Minibinder variants against a bacterial HMA domain-containing protein

Target sequence: MSKIKRFFTAMVLIAAVTALSAGEQKTVTVRVDGLACPFCAYGLEKKLKKIEGVEKLEIKINDGLVTLYFREGAKIDKEEIAKKVREAGFTPRELQIEGESKKEIAAMKGQKISLNVKGMSCEGCVSRVKNTLTELDCVHDVQVSLSAEKAEFTCTDERVDQKTFVQAIEALGFKAELSKK

Starting binder: QWEFRFEVEMSREELLENARRYLDPDEYAKFRRMLDEREREGPFTFDGRRFILYFEEYYENDDGNLVIVFIFREI

Predicted complex (target, then binder):
Amino acid sequence: MSKIKRFFTAMVLIAAVTALSAGEQKTVTVRVDGLACPFCAYGLEKKLKKIEGVEKLEIKINDGLVTLYFREGAKIDKEEIAKKVREAGFTPRELQIEGESKKEIAAMKGQKISLNVKGMSCEGCVSRVKNTLTELDCVHDVQVSLSAEKAEFTCTDERVDQKTFVQAIEALGFKAELSKK
Amino acid sequence: QWEFRFEVEMSREELLENARRYLDPDEYAKFRRMLDEREREGPFTFDGRRFILYFEEYYENDDGNLVIVFIFREI
């Protein structure tokens, strides 16, 4: 009895797992901060679609989860995935390839900027501020809080005049000023 | 054939406000009709790309939020 059970279990499970993994579509799940609405995720879709081998995307807005389905035999470049997520204006936090351990993604290196922003009265206003800041090349990891009346982000280019950020938000019709640390 | 899906749980008001912000008025009106009529195939254009949109899941939960899985198929 023990030989038959061991043989059956080992042979079936190993063969099934290896066969499915070796020739099957692979999935990569990325936890992403900043997904706030279905249509603002469009920029993320455009960036991730360009990754070689990606055949399908699933985005769970409320969970901040993005699943990439890669074709059989595609090479998966974790750094490219994280880069594309950032280029789309979102913050990648964790990445997991099917069958591998979870990996945290390091925060962007740069100067942390905090702005006090007055006049945001709704979530639509928050989204406008977030989108405007995200369009700036040096800006990453944007967090906008309606209740705190703040926008925080990382700027990767120390040469950028910080008043640029204030001016961008004031062009939307809000009052902005650099926060004290 | 490119296809992507996304899942939301939000109030109808939040969903429509998001749609109004990102869609031009003509596309917003199409989206609103598709949402209200549940699962209508109809091409729309977004950012120069044409899609067929349909719903895989569509229900209201106990909190009064819509739970929807959108499928976008590019044409």

All structures and binding effects described here were computed, and none was measured.

1. The mutation p.Phe51Trp enlarged a ring in binder strand 3 that lay against target Tyr42. Predicted binding was essentially unchanged, and the starting design remained the baseline. Trp51 only grazed target Glu45, and binder Arg49 no longer packed against target Tyr42, so the larger ring apparently added nothing useful.

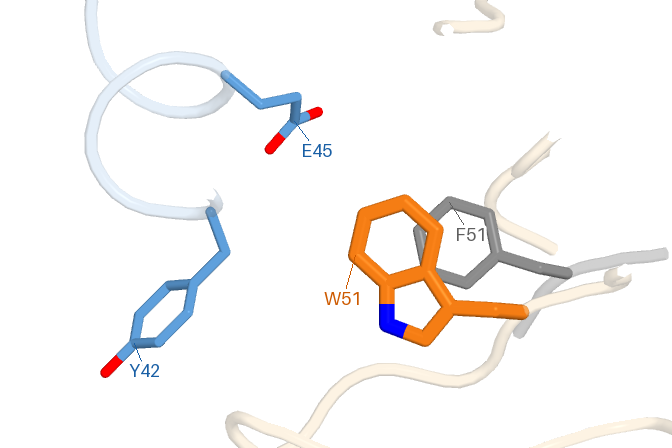
Close-up of p.Phe51Trp, with the old side chain gray, the new one orange, and target Tyr42 and Glu45 blue. These views use one predicted model apiece and draw its polar contacts as dashes; a bond that most other predictions lack is treated as absent in the text.

2. In p.Glu3Gln/p.Glu9Asp/p.Tyr22Trp/p.Phe31Thr, binder strand 1 and both helices were altered. Glu3 had brushed target Lys56 and Leu57, and Glu9 had made a backbone hydrogen bond to target Asn62. Tyr22 had covered target Cys37, Phe39 and Cys40, with Phe31 also meeting target Phe39. The variant ranked lower and could not be placed reliably. Disturbed packing around target Phe39 was one possible cause, though no mutation was tested alone.

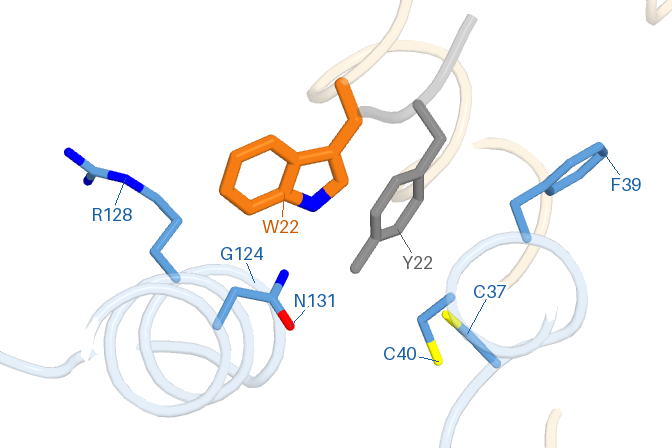
The p.Tyr22Trp site, overlaid on the earlier pose, near target Cys37, Phe39 and Cys40.

3. This variant carried p.Trp2Asp/p.Phe6Ile/p.Glu9Ser/p.Phe44Met. Binder Trp2 had hydrogen-bonded to target Glu45 and rested on target Lys49, Val54, Glu55 and Leu57. Phe6 had touched target Pro38 and Ile59, Glu9 had bonded to target Asn62, and Phe44 in strand 2 had lacked a lasting contact. Predicted binding improved, making this the baseline. The pose shifted: Ile6 also reached target Ile61, Met44 met target Phe39, and Ser9 kept the backbone bond. Asp2 made no stable contact, and binder Arg5 lost its links to target Leu57 and Glu58, so the net gain may have concealed a cost.

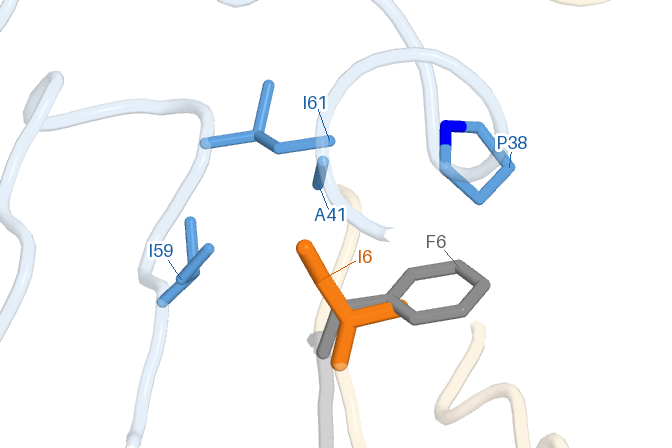
The p.Phe6Ile site with target Pro38, Ala41, Ile59 and Ile61.

4. With p.Leu53Phe, a ring replaced a leucine in binder strand 3 that touched target Phe39. Predicted affinity fell sharply. No reliable pose emerged, perhaps because the space beside that target residue could not hold a bulkier side chain.

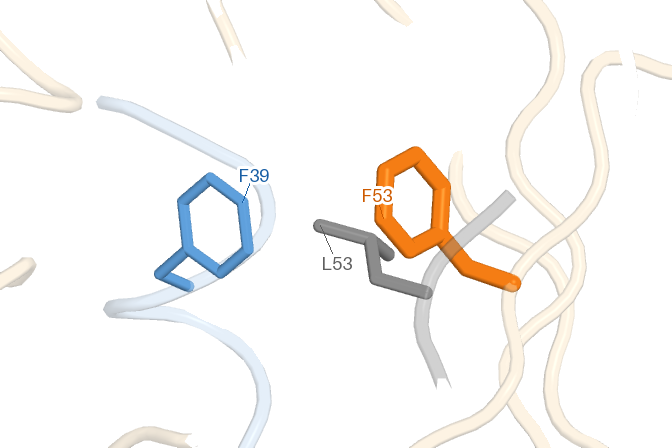
The p.Leu53Phe site with target Phe39.

5. The pair p.Glu17Pro/p.Leu53Phe repeated that change beside target Phe39 and replaced a glutamate in binder helix 1 that had no regular target contact. It ranked far lower, with no dependable pose. Proline may have strained the helix, but p.Leu53Phe alone had been enough for a large predicted loss.

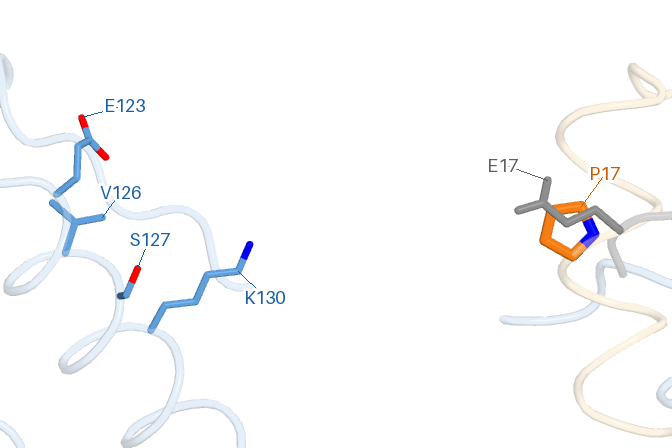
The p.Glu17Pro site with target Glu123, Val126, Ser127 and Lys130.

6. The reversion p.Asp2Trp replaced an aspartate in the binder's N-terminal loop that had no stable target partner. It brought a predicted gain and became the baseline. Trp2 hydrogen-bonded to target Glu45 and lay against target Lys49, Glu55, Lys56 and Leu57. Binder Glu7 gained backbone bonds to target Ile59 and Ile61, suggesting that the broad indole anchored strand 1 alongside the target's strand.

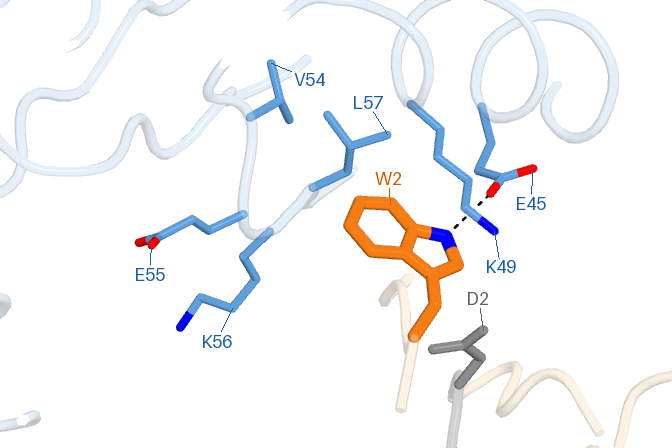
The p.Asp2Trp site with target Glu45, Lys49 and Val54 through Leu57.

7. In binder strand 1, p.Phe4Met replaced a ring touching target Glu45 and Leu57. Predicted binding stayed about level, and the baseline was kept. Met4 contacted target Glu45 and Ile59, while binder Glu3 gained a backbone bond to target Leu57. A flexible hydrophobic side chain seemed an adequate substitute.

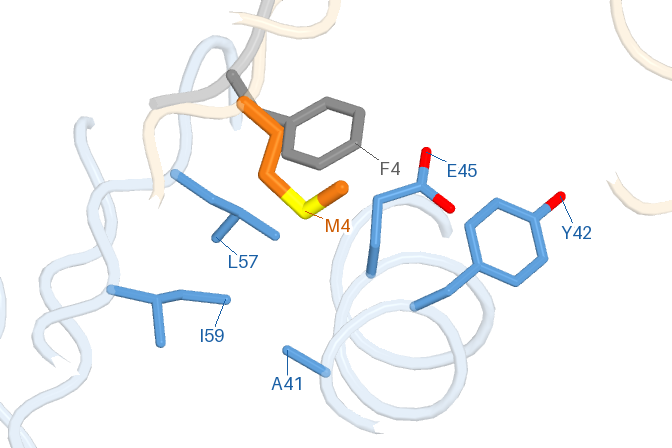
The p.Phe4Met site with target Glu45, Leu57 and Ile59.

8. The mutation p.Leu15Ile reshaped a side chain in binder helix 1 that rested on target Pro38. The predicted loss was large. Ile15 held no lasting target contact, probably because branching nearer the backbone changed its reach and suited the helix less well.

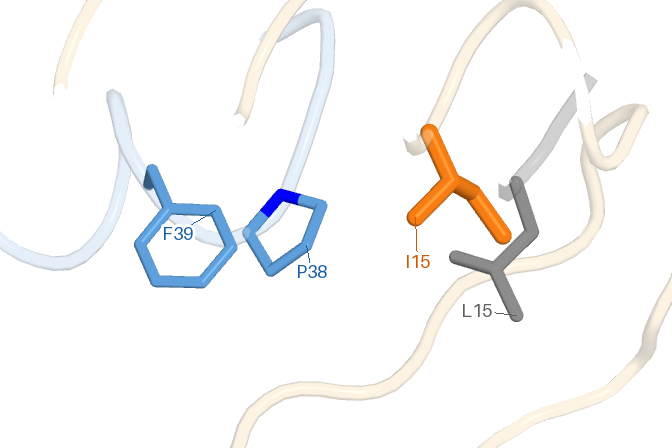
The p.Leu15Ile site with target Pro38 and Phe39.

9. With p.Ile6Phe, the original ring returned where binder Ile6 touched target Pro38 and Ile61. The variant ranked far below the baseline. Phe6 kept both partners and added target Ala41 and Ile59, so lost contacts were not the explanation. Isoleucine, compact and suited to strands, may have fitted better, and probably contributed to the gain in variant 3.

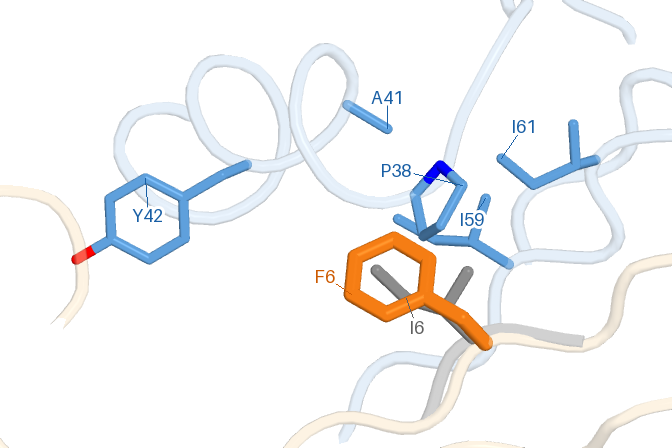
The p.Ile6Phe site with target Pro38, Ala41, Ile59 and Ile61.

10. The mutation p.Asp47Asn neutralized a binder loop residue that touched target Tyr42 and formed a salt bridge with target Lys46. Predicted binding was greatly reduced. Asn47 kept neither contact despite its similar size, which pointed to the negative charge as the important feature.

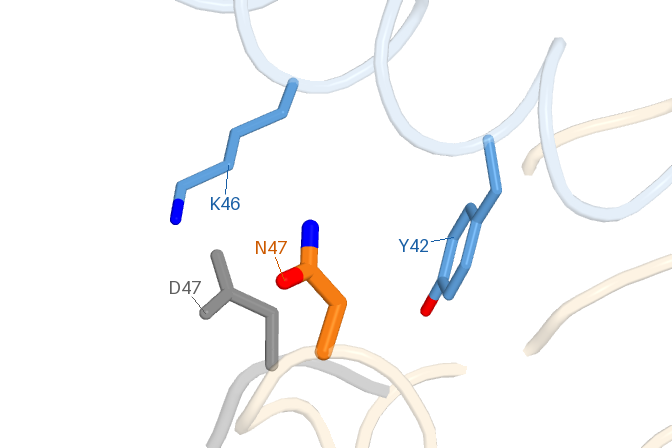
The p.Asp47Asn site with target Tyr42 and Lys46.

11. In the loop after binder helix 1, p.Leu23Asn replaced a leucine lying against target Phe39. Predicted affinity dropped steeply, and the pose became uncertain. A polar amide was presumably a poor cover for the target's nonpolar ring.

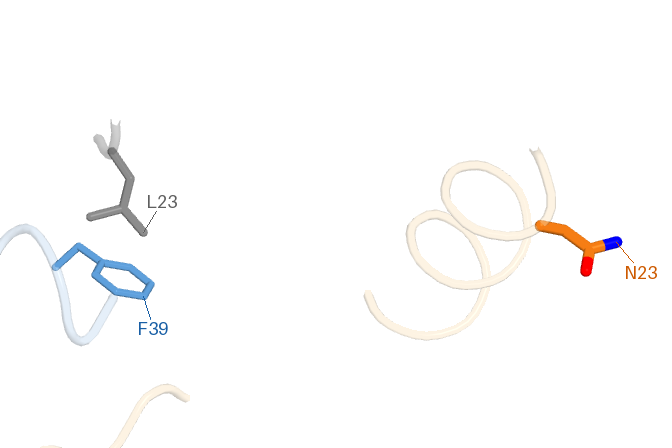
The p.Leu23Asn site, overlaid on the earlier pose, with target Phe39.

12. Both mutations in p.Phe4Leu/p.Glu7Leu lay in binder strand 1. Phe4 had touched target Glu45 and Leu57, while Glu7 had lain against target Lys60 and made backbone bonds to target Ile59 and Ile61. A large predicted loss followed. Leu7 preserved those contacts, Leu4 met target Tyr42, Glu45 and Ile59, and binder Arg49 lost its hydrogen bond to target Tyr42. Either this rearrangement or the removal of an acid near target Lys60 could have been responsible.

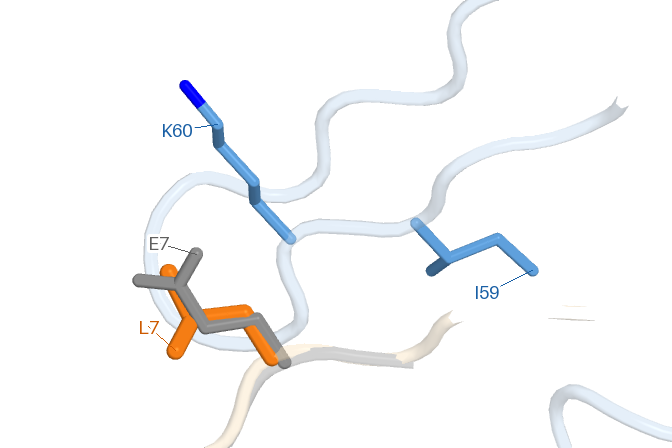
The p.Glu7Leu site with target Ile59 and Lys60.

13. The variant p.Leu15Arg/p.Asn18Trp/p.Arg21Gln/p.Arg49Phe altered binder helix 1 and strand 3. Leu15 had touched target Pro38, Asn18 had met target Cys37, and Arg21 had lacked a regular partner. Arg49 had hydrogen-bonded to target Tyr42 and formed a salt bridge with target Glu45. The design ranked far lower and had no reliable placement. Burying a charge at position 15 or removing the bonds of Arg49 might explain this, but the effects could not be separated.

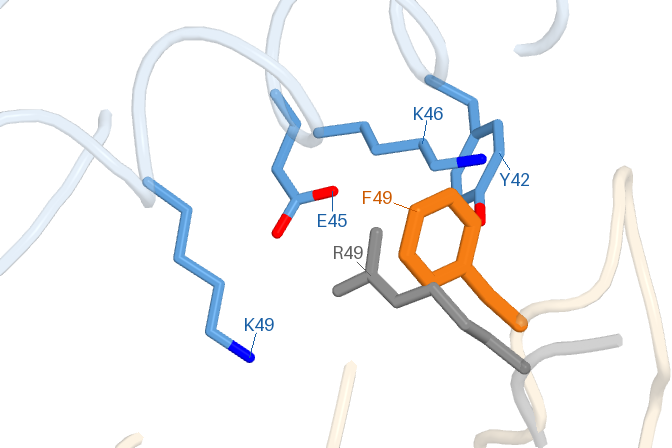
The p.Arg49Phe site, overlaid on the earlier pose, with target Tyr42, Glu45, Lys46 and Lys49.

14. Next came p.Val8Ala/p.Glu14Pro/p.Phe46Met/p.Glu74Lys. In the binder's strands, Val8 had contacted target Pro38 and Ile61, Phe46 had contacted target Phe39 and Tyr42, and Glu74 had formed a salt bridge with target Lys49. Glu14 in helix 1 had no persistent contact. Predicted binding was much reduced, with no trustworthy pose. Thinner packing, a helical proline and charge repulsion were all plausible contributors.

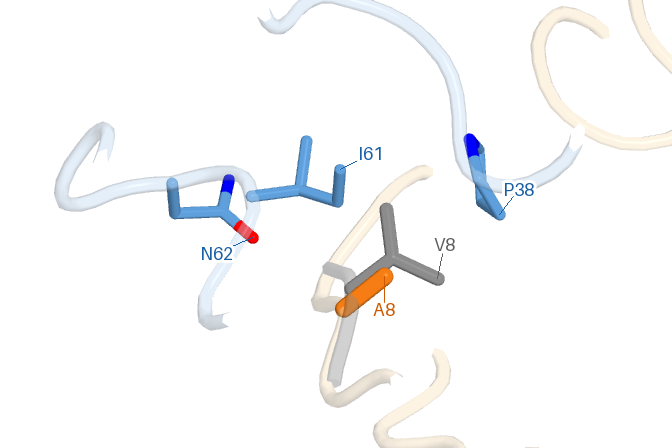
The p.Val8Ala site with target Pro38, Ile61 and Asn62.

15. The pair p.Glu13Arg/p.Phe51Trp replaced a glutamate in binder helix 1 that had no stable target contact, along with the ring beside target Tyr42. It ranked higher and became the baseline. The contacts did not explain why: Arg13 found no steady partner, Trp51 only skimmed target Tyr42 and Glu45, and binder Phe46 lost touch with target Phe39. Since p.Phe51Trp alone had been neutral in the starting design, Arg13 or the changed background may have mattered.

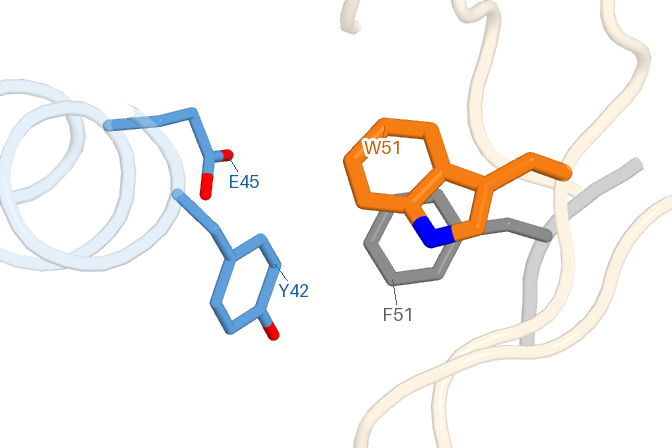
The p.Phe51Trp site with target Tyr42 and Glu45.

16. With p.Arg40Pro, proline entered a binder loop at a position with no lasting target contact. Predicted affinity fell. Pro40 likewise had no partner, but binder Met10 left target Pro38 and binder Asp47 lost a hydrogen bond to target Tyr42, although Phe46 regained target Phe39. A stiffer loop may have shifted the interface indirectly.

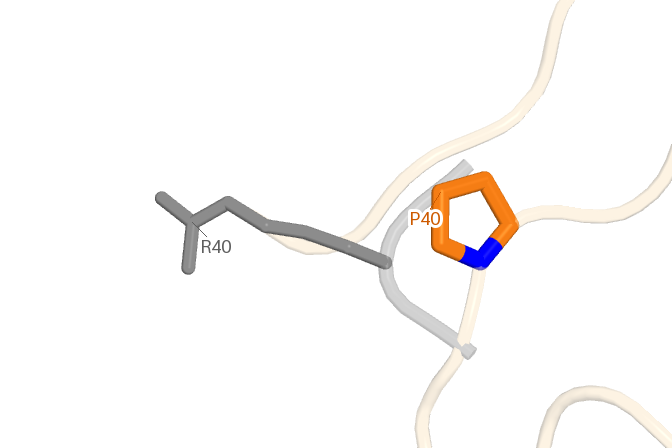
The p.Arg40Pro site, with the old binder overlaid on the new pose and no target residue near enough to draw.

17. In p.Gln1Ser/p.Ser9Glu/p.Asp24Glu/p.Phe46Met, binder loops and strands changed together. Gln1 had grazed target Glu55, Ser9 had made a backbone bond to target Asn62, Asp24 had lacked a steady partner, and Phe46 had rested on target Tyr42. The result was a large predicted loss. Glu9 kept the backbone bond, the other new residues made no lasting contacts, and binder Asp47 lost its hydrogen bond to target Tyr42. A looser hold on that tyrosine was a likely cause, though p.Phe46Met was never tested alone.

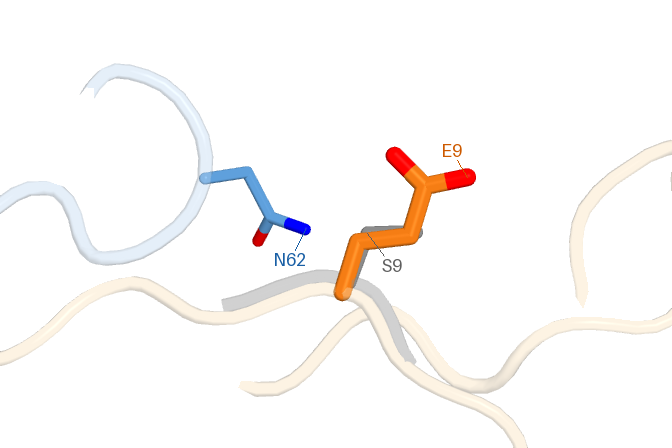
The p.Ser9Glu site and target Asn62, with the old binder overlaid on the new pose.

Variant 15 was the best design, ranking far above the start with a confidently predicted interface. Its net changes were p.Phe6Ile/p.Glu9Ser/p.Glu13Arg/p.Phe44Met/p.Phe51Trp.

Final binder: QWEFRIEVSMSRRELLENARRYLDPDEYAKFRRMLDEREREGPMTFDGRRWILYFEEYYENDDGNLVIVFIFREI

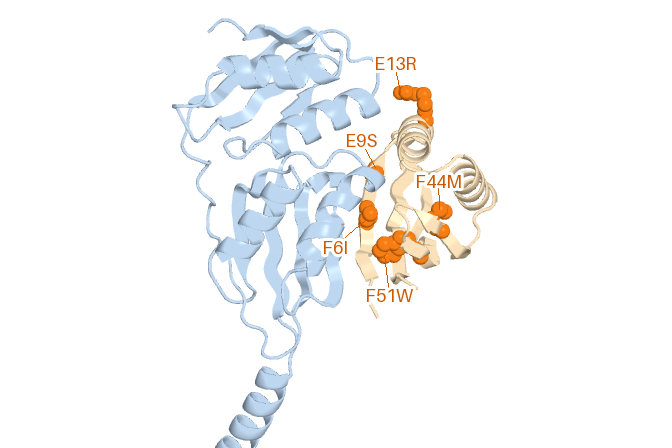
The final complex, with the target pale blue, the binder pale orange, and side chains that differ from the start as orange spheres.

Overall, the predictions favored a binder whose first strand paired with the backbone of target Leu57, Ile59 and Ile61. That strand did best with Trp2 as an anchor and isoleucine rather than phenylalanine at position 6, while position 4 accepted phenylalanine or methionine. Target Pro38 and Phe39 appeared to call for closely fitted hydrophobic side chains, notably binder Leu15, Leu23 and Leu53, with Val8, Tyr22 and Phe31 alongside.

Along the target helix, the clearest preference was for a negative charge at binder position 47, opposite target Lys46. The best design also kept Phe46 against target Tyr42, Arg49 against target Glu45 and Glu74 against target Lys49, though these were only mutated in combinations. The predictions argued against added bulk at binder positions 6 and 53, isoleucine at 15, a polar residue at 23, proline at 40 and loss of the charge at 47.